User: What is the target, and where is the site?

Reply: It is an iron chaperone from Cystobacterineae, possibly just one domain of it. The site centres on a loop-and-strand stretch from Asp87 to Pro105, including acidic Asp87, Asp101 and Glu102, alongside a helix carrying Ala22, Lys25 and Thr26.

User: Here is the target sequence: MATKTREPKPIDAYMASLTDPAAKKTLGALRMQLRKLLPGATETISYRMPTFKVDGNAVAGFAFFKTHCGYYPFSGGVVPVLKAELDGYTTSKSGITFLPDEPLPAKLVKKLVQARLAEIATRAKKPAVAKKKALPTRRVTDAAVKRGHRT

And the starting nanobody, numbered sequentially along its chain: QVQLVESGGGLVQAGGSLRLSCAASGRTSSIKRMGWFRQAPGKERESVAAISWILGITHYADSVKGRFTISRDNSKNTVYLQMNSLKPEDTAVYYCAAKRPSIDLGESAYNYWGQGTQVTVSS

Predicted complex (target, then binder):
Amino acid sequence: MATKTREPKPIDAYMASLTDPAAKKTLGALRMQLRKLLPGATETISYRMPTFKVDGNAVAGFAFFKTHCGYYPFSGGVVPVLKAELDGYTTSKSGITFLPDEPLPAKLVKKLVQARLAEIATRAKKPAVAKKKALPTRRVTDAAVKRGHRT
Amino acid sequence: QVQLVESGGGLVQAGGSLRLSCAASGRTSSIKRMGWFRQAPGKERESVAAISWILGITHYADSVKGRFTISRDNSKNTVYLQMNSLKPEDTAVYYCAAKRPSIDLGESAYNYWGQGTQVTVSS
């Protein structure tokens, strides 16, 4: 039986392709931190960049672009919510740009991940059908039985 | 919020050496890069050397490569500038500066500045 954590990941090839030593070290450390913050996340490539997904939702991604790195929460809502914590950083609504030898602090990465997870959780609560669809056998059975059941 | 104090300036003959120190205090955890700048009389302030705080990657102005060495001691929140083979044109006020997060590497990206220390190289 193959170990759950030892299968090749698409991100492995991306990391091996990095020739800038600072970017390789910084993004390698970021990848390991994201594994700790998102146990069980799918590590994949989306939009040509390393991406961590939870239940089909992109939570965090990163990339190297010649002279700088980027961190992407896959939402226009995360960076604005953390404006104070991102004071001095180069940002857009879609992400944070940083130099390869100036890694994002671990506390900041944690806040970015938590803000995105909170956003995803809020979106999942709004569609009650989507929440019940995540438990389809119980909801279908309960709905049919409870309409005609005695107390 | 971050204070920088330079020391080690002075008068030295051409060919001589000086070691500048810059001690950082306050909320130093926000420092991403430290640098030395200098300003000679009647000239614009210019970058001399810089070092990234976490990875220790160094950069130098062409005019000082091979003669100056920047280093850091993260346990003391201090950077050093070892200046060897000094020339009269190295005469300037030397400023320590600290950079907060930004992809801009220019002088405007440096948010915190020391008061400067005079270096005078006599011929």
């Amino acid at each position: 039986m193959a170990t759950k954590t030892r299968e090749p990941k698409p991100i492995d090839a991306y990391m091996a392709s990095l020739t800038d030593p600072a970017a390789k070290k910084t993004l390698g450390a970021l990848r390991m931190q994201l594994r700790k913050l998102l146990p069980g996340a799918t590590e994949t490539i989306s939009y040509r960049m390393p991406t961590f997904k939870v239940d089909g939702n992109a939570v965090a991604g990163f990339a190297f672009f010649k002279t700088h790195c980027g961190y992407y929460p896959f939402s226009g809502g995360v960076v604005p919510v953390l404006k104070a914590e991102l004071d001095g950083y180069t940002t857009s609504k879609s992400g944070i740009t940083f130099l390869p030898d100036e890694p994002l602090p671990a506390k900041l990465v944690k806040k970015l991940v938590q803000a995105r997870l909170a956003e995803i959780a809020t979106r999942a609560k709004k569609p009650a059908v989507a929440k019940k669809k995540a438990l389809p056998t119980r909801r279908v059975t309960d709905a049919a039985v409870k309409r005609g059941h005695r107390t | 919020q971050v204070q920088l104090v330079e020391s080690g300036g002075g008068l030295v003959q051409a060919g001589g050496s000086l070691r500048l120190s810059c001690a950082a205090s306050g909320r130093t955890s926000s420092i991403k890069r430290m640098g030395w700048f200098r300003q000679a009389p009647g000239k614009e302030r210019e970058s001399v050397a810089a070092i990234s705080w976490i990875l220790g990657i160094t950069h130098y102005a062409d005019s000082v490569k091979g003669r100056f060495t920047i280093s850091r001691d993260n346990s003391k929140n201090t950077v050093y500038l070892q200046m060897n083979s000094l020339k009269p044109e190295d005469t300037a006020v030397y400023y320590c500066a600290a950079k907060r997060p930004s992809i801009d590497l220019g002088e405007s990206a440096y948010n915190y500045w020391g008061q400067g220390t005079q270096v005078t190289v006599s011929s």

Each variant builds on the template, the best design so far. How should I read the results?

Reply: All structures and binding outcomes here are computed predictions, and none is measured.

User: What do L55T and L105F do?

Reply: The predicted effect is strongly negative. The binder's Leu55 in CDR2 rests against target Ala22, Lys25 and Asp101, and its Leu105 in CDR3 meets target Leu99. The variant has no reliable placement, so its contacts are unknown.

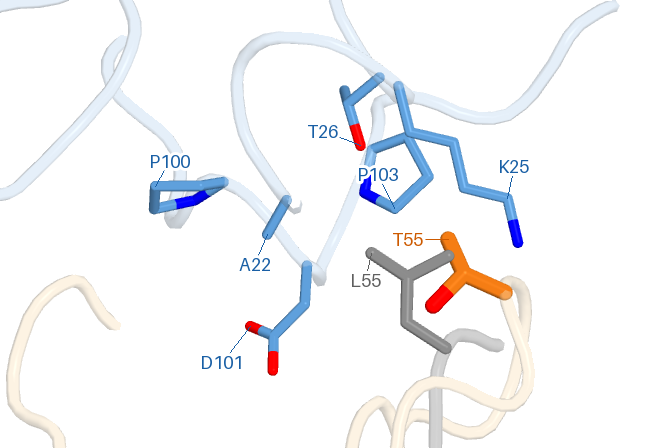
L55T near target Ala22, Lys25 and Asp101, with the old side chain gray, the new one orange and target residues blue. In every panel, a dashed line is a polar contact in that particular model; the text counts only contacts that most of the models share.

User: And K32H, L55K and R100H?

Reply: This scores far below the template, with no dependable pose. Binder Lys32 in CDR1 touches target Glu102, and binder Arg100 in CDR3 forms a salt bridge with target Asp87. Mostly neutral histidines may suit these acids poorly.

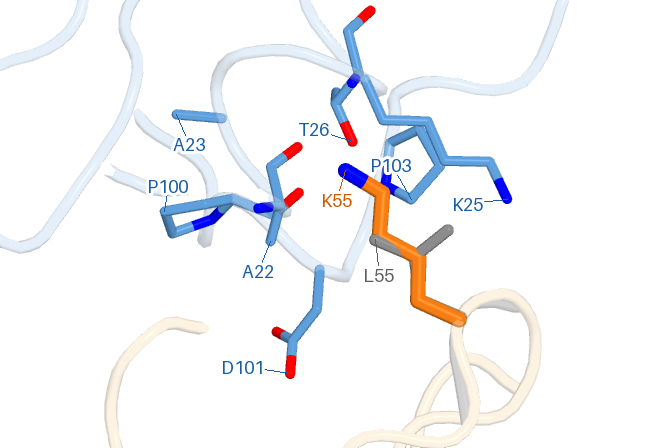
L55K overlaid on the template's pose, near target Ala22, Lys25 and Asp101.

User: What about S52K, I57L and R100T?

Reply: The variant is predicted to bind far worse and cannot be placed reliably. Binder Ser52 and Ile57 in CDR2 both contact target Asp101, the serine through a hydrogen bond. Lysine may crowd that spot, while threonine cannot keep the Asp87 salt bridge.

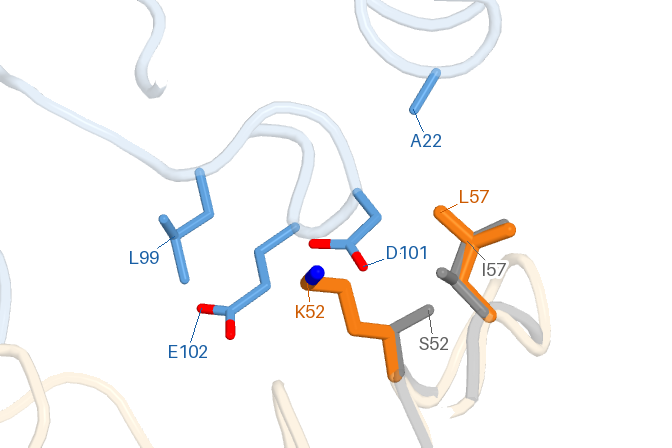
S52K and I57L overlaid on the template's pose, near target Ala22 and Asp101.

User: L55D with P101Y?

Reply: That is expected to reduce affinity sharply, and the pose is uncertain. Aspartate would put negative charge near target Asp101. Binder Pro101 lies against target Tyr89, and replacing its rigid ring could loosen CDR3.

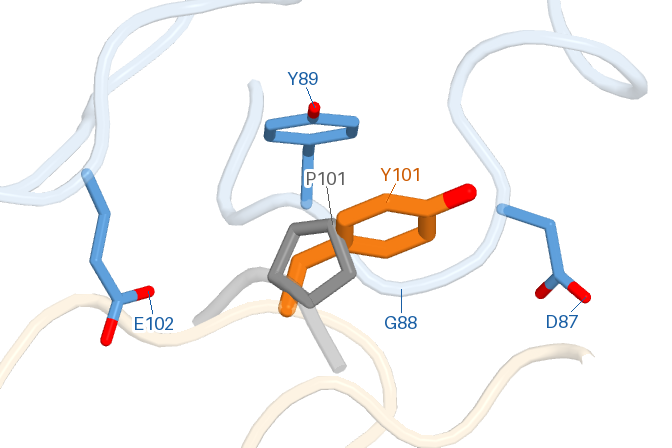
P101Y near target Gly88 and Tyr89.

User: How do S52N and P101K fare?

Reply: They score far below the template. No trustworthy complex emerges, so either the serine's bond to target Asp101 or the proline's fit against target Tyr89 could be what is missed.

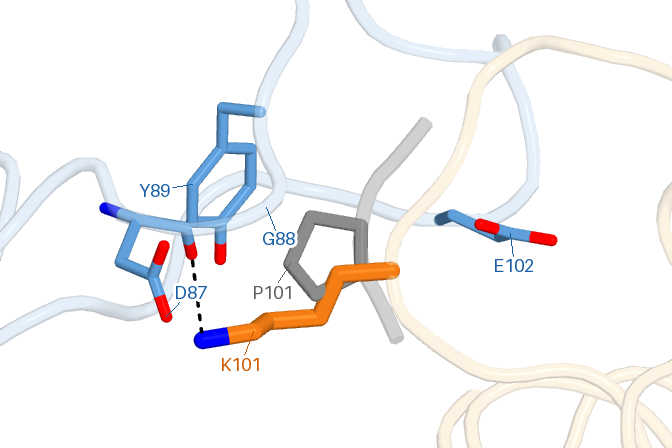
P101K near target Asp87, Tyr89 and Glu102.

User: And R33K plus L55H?

Reply: The predicted effect is heavily negative, with no settled pose. Binder Arg33 in CDR1 bridges both target Asp101 and Glu102. Lysine keeps the charge but may not span both acids, though the histidine could also be responsible.

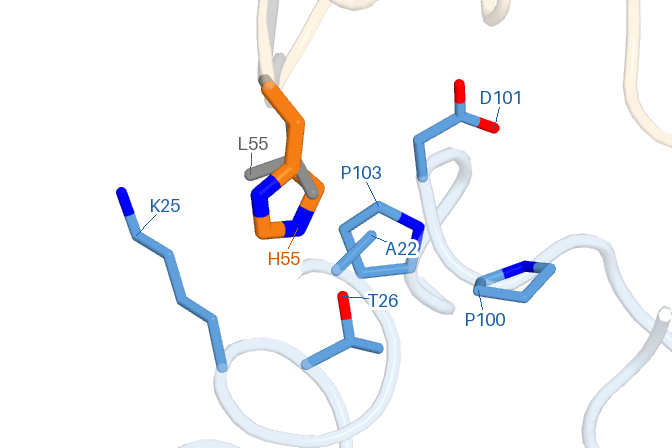
L55H overlaid on the template's pose, near target Ala22, Lys25 and Asp101.

User: What happens with I57Y and I103L?

Reply: This is predicted to bind better and becomes the template. Binder Tyr57 keeps the contact with target Asp101 and adds Pro21 and Ala22, plausibly through its broader ring. Binder Leu103 in CDR3 still covers target Thr90, Thr97, Phe98 and Leu99, gaining His68 but losing a backbone hydrogen bond to Thr90. The credit cannot be divided.

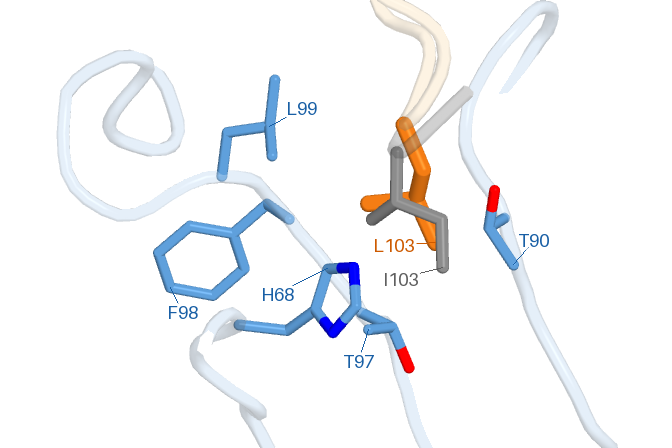
I103L near target His68, Thr90, Thr97, Phe98 and Leu99.

User: K32H, L55V and L103V?

Reply: The variant scores below the template. Binder His32 trades a hydrogen bond to target Pro103's backbone for contact with Pro105. Binder Val55 leaves target Ala22 and Lys25 for Pro103, while Val103 loses target His68 but regains the Thr90 bond. With further hydrogen bonds appearing elsewhere, the contacts do not clearly explain the decline.

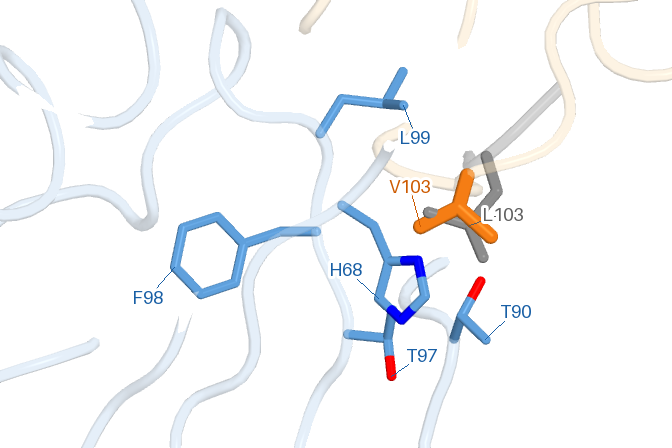
L103V near target His68, Thr90 and Leu99.

User: How about S52G and Y57F?

Reply: They are expected to reduce affinity. Binder Phe57 keeps the tyrosine's partners, but Gly52 only grazes target Asp101, which gains a hydrogen bond from binder His59. Losing either hydroxyl might account for the result.

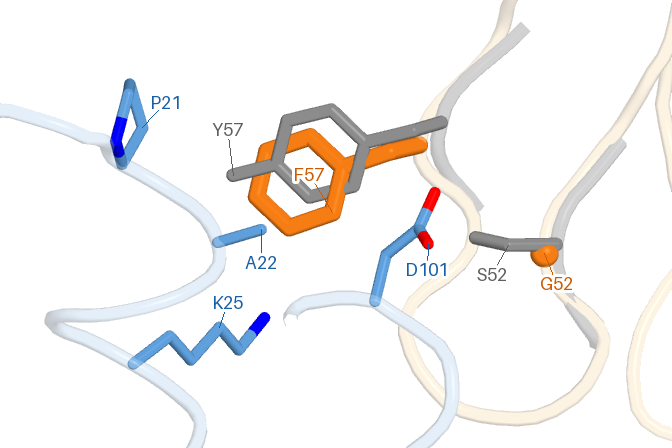
Y57F and S52G near target Pro21, Ala22 and Asp101.

User: And K32M with I54E?

Reply: The predicted effect is positive, and both carry forward. Binder Met32 gives up the lysine's hydrogen bonds to target Tyr89 and Pro103, keeps Glu102 and adds Pro105. Binder Glu54 in CDR2 leans on target Pro103, as isoleucine does. The gain has no obvious cause, but position 32 apparently needs no charge.

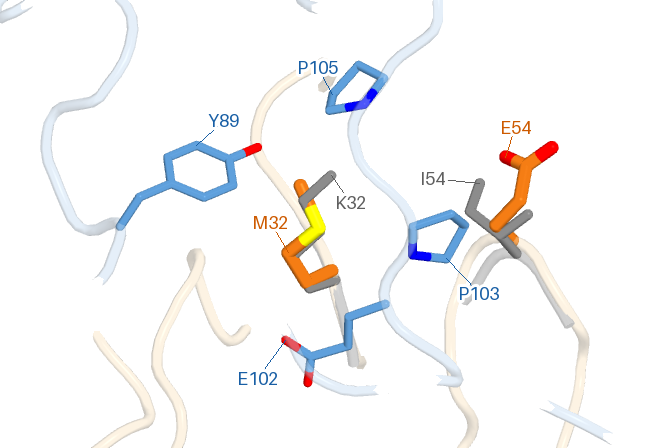
K32M and I54E near target Glu102, Pro103 and Pro105.

User: What do R100H and P101V do?

Reply: This variant is predicted to bind much worse, in a different pose. The arginine's bonds to target Asp87 and the proline's contact with target Tyr89 vanish, and neither replacement touches the target consistently. The original pair may anchor CDR3.

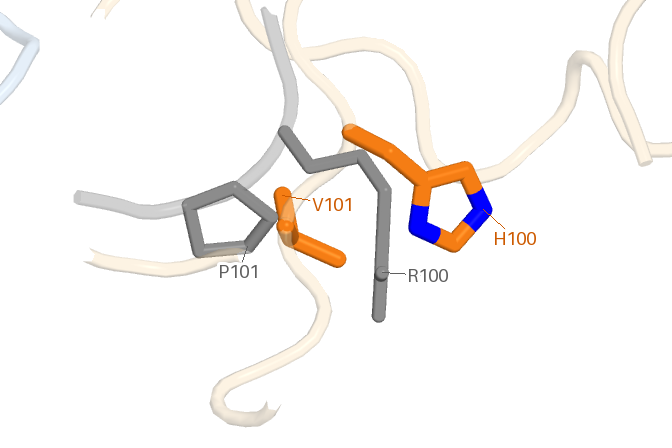
R100H and P101V, with the old binder overlaid on the new pose and no target residue near enough to draw.

User: K99Y and L103I?

Reply: They score far below the template, without a credible pose. Tyrosine cannot form the salt bridge between binder Lys99 in CDR3 and target Glu102. That is the likelier cause, since Ile103 fits in the starting design.

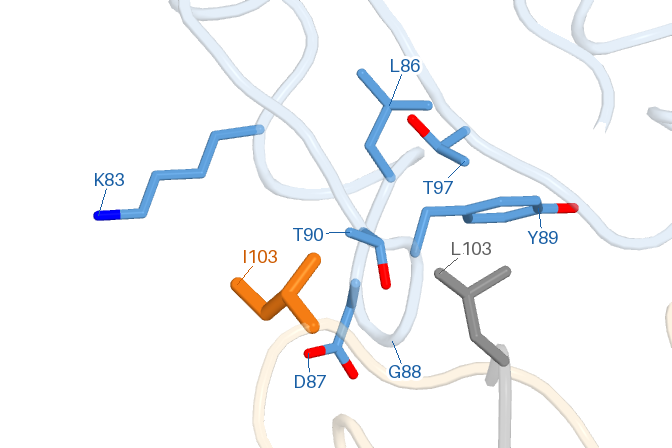
L103I overlaid on the template's pose, near target Tyr89, Thr90 and Thr97.

User: What about R100E, P101A and L103P?

Reply: Expect a steep reduction in affinity, with the placement unresolved. Glutamate could repel target Asp87, alanine offers target Tyr89 less surface, and proline may distort the loop beside target Thr90.

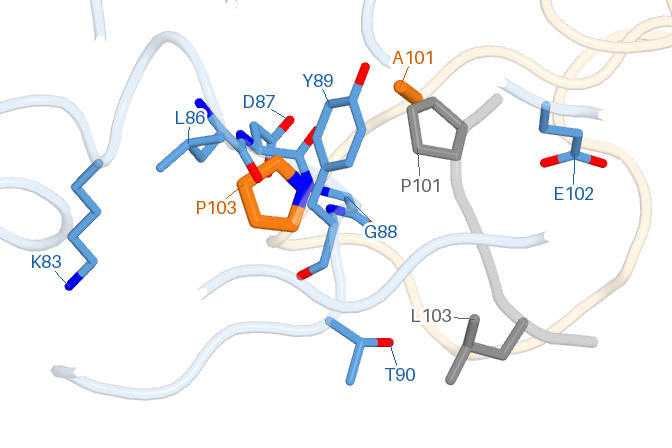
L103P and P101A overlaid on the template's pose, near target Asp87, Tyr89 and Thr90.

User: And M32A, L55G and L103I?

Reply: This scores above the template and replaces it. Binder Ala32 and Gly55 give up most of their contact, while Ile103 keeps the leucine's partners. Binder Tyr57 now reaches target Lys25 and hydrogen-bonds to Ala22's backbone, and binder Glu54 adds target Pro105, though Ser52 and Arg100 each lose some contact. Glycine may let the tyrosine settle against the helix, but no variant isolates it.

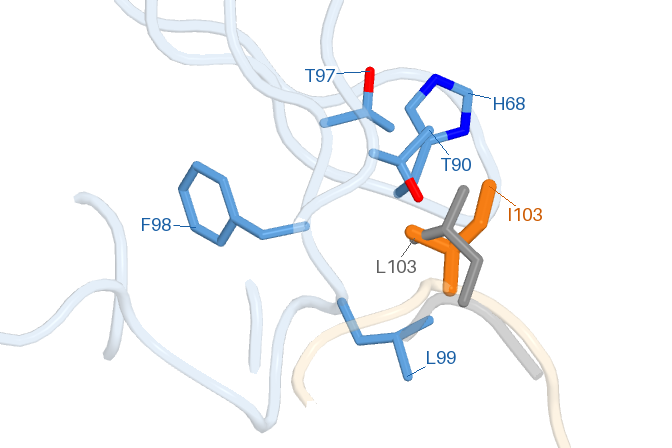
L103I near target Thr90, Thr97, Phe98 and Leu99.

User: How do H59Y, R100K and I103L compare?

Reply: The predicted effect is roughly neutral, so the template stays. Binder Tyr59 in CDR2 hydrogen-bonds to target Asp101 as histidine does. Binder Lys100 keeps the salt bridge to target Asp87 and adds Gly88, while Leu103 adds target His68. The essential chemistry seems preserved.

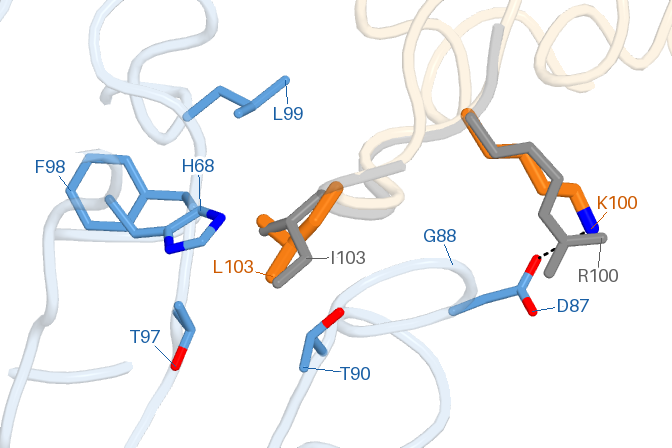
I103L and R100K near target His68, Asp87 and Thr90.

User: S52T, Y57A and P101L?

Reply: The variant is predicted to bind far worse and has no reliable pose. Alanine removes the tyrosine that spans target Ala22, Lys25, Thr26, Asp101 and Pro103, and leucine replaces the proline against target Gly88 and Tyr89. Any of the three mutations could contribute.

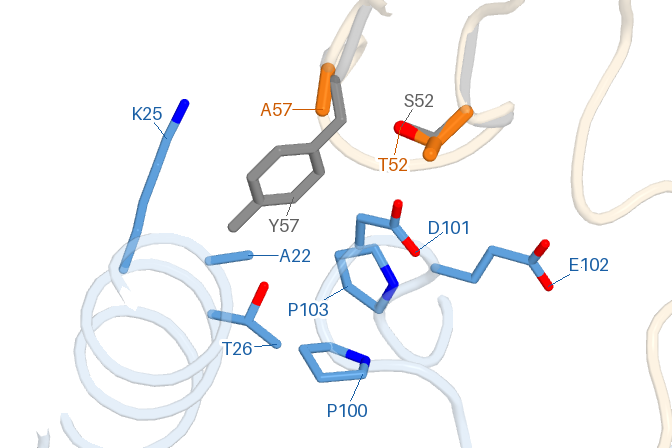
Y57A and S52T overlaid on the template's pose, near target Ala22, Thr26 and Asp101.

User: And S52T with P101A?

Reply: The predicted effect is strongly negative, with an uncertain pose even though binder Tyr57 remains. Binder Ser52 only brushes target Asp101, so threonine's branch or the lost proline may instead upset loop shape.

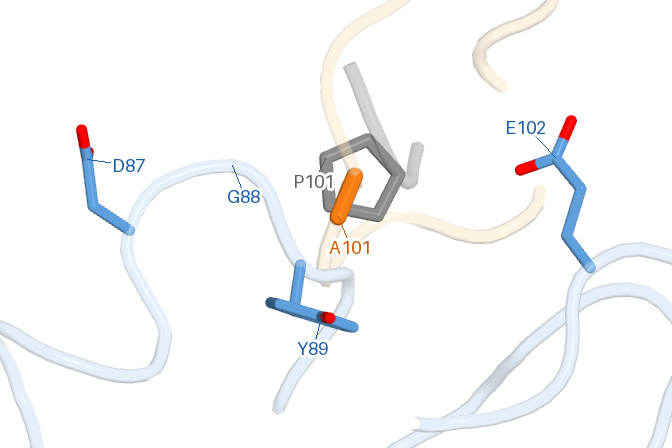
P101A overlaid on the template's pose, near target Gly88 and Tyr89.

User: What about S52M, H59F and I103F?

Reply: These are expected to reduce affinity greatly, and no convincing pose emerges. Binder Phe59 lacks the polar group that bonds to target Asp101, while Met52 and Phe103 may be too bulky for the spaces beside target Asp101 and Thr97.

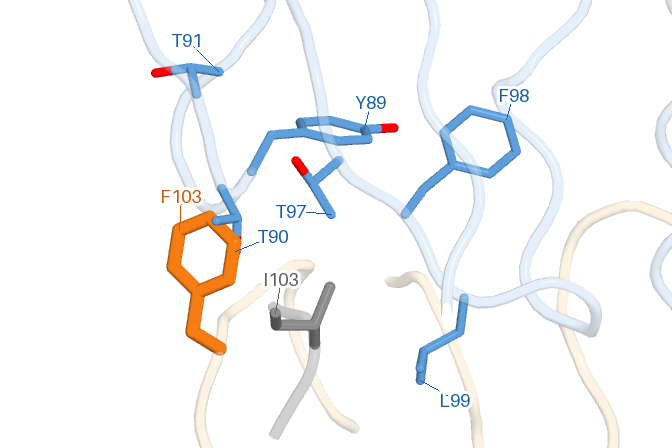
I103F overlaid on the template's pose, near target Thr90, Thr97 and Leu99.

User: Which design comes out best?

Reply: The one carrying K32A, I54E, L55G and I57Y, with Ile103 restored. It is predicted to bind far better than the start, with a confidently modelled interface.

Its sequence is: QVQLVESGGGLVQAGGSLRLSCAASGRTSSIARMGWFRQAPGKERESVAAISWEGGYTHYADSVKGRFTISRDNSKNTVYLQMNSLKPEDTAVYYCAAKRPSIDLGESAYNYWGQGTQVTVSS

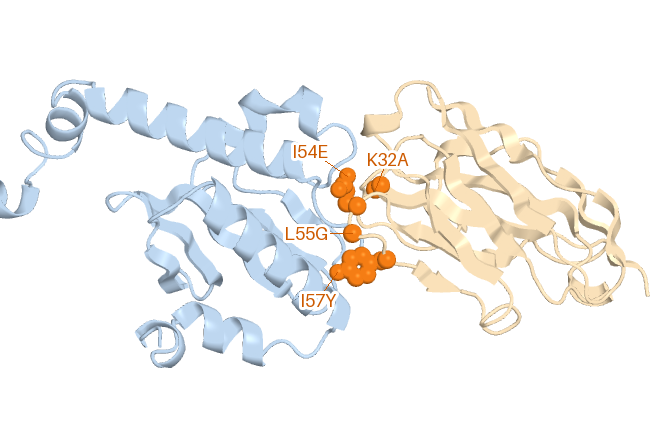
The final complex, with the target pale blue, the binder pale orange and side chains that differ from the start as orange spheres.

User: So what does this target want from a binder?

Reply: The predictions favor positive charge facing its acids: binder Arg33 at target Asp101 and Glu102, Lys99 at Glu102, and arginine or lysine at binder position 100 for Asp87. Binder position 59 suits histidine or tyrosine, which can hydrogen-bond to target Asp101.

They also favor binder Tyr57 against the target helix, with a small neighbour in Gly55, and Glu54 against target Pro103 and Pro105. Binder position 32 can be small and neutral. In CDR3, Pro101 fits target Gly88 and Tyr89, Ser102 pairs with Gly88 backbone to backbone, isoleucine or leucine at 103 covers target Thr90 and Thr97 to Leu99, and Leu105 meets Leu99.

Avoid removing those positive charges or replacing binder Ser52 or Pro101. Every variant that does so scores lower, although each carries several mutations, so individual blame remains an inference.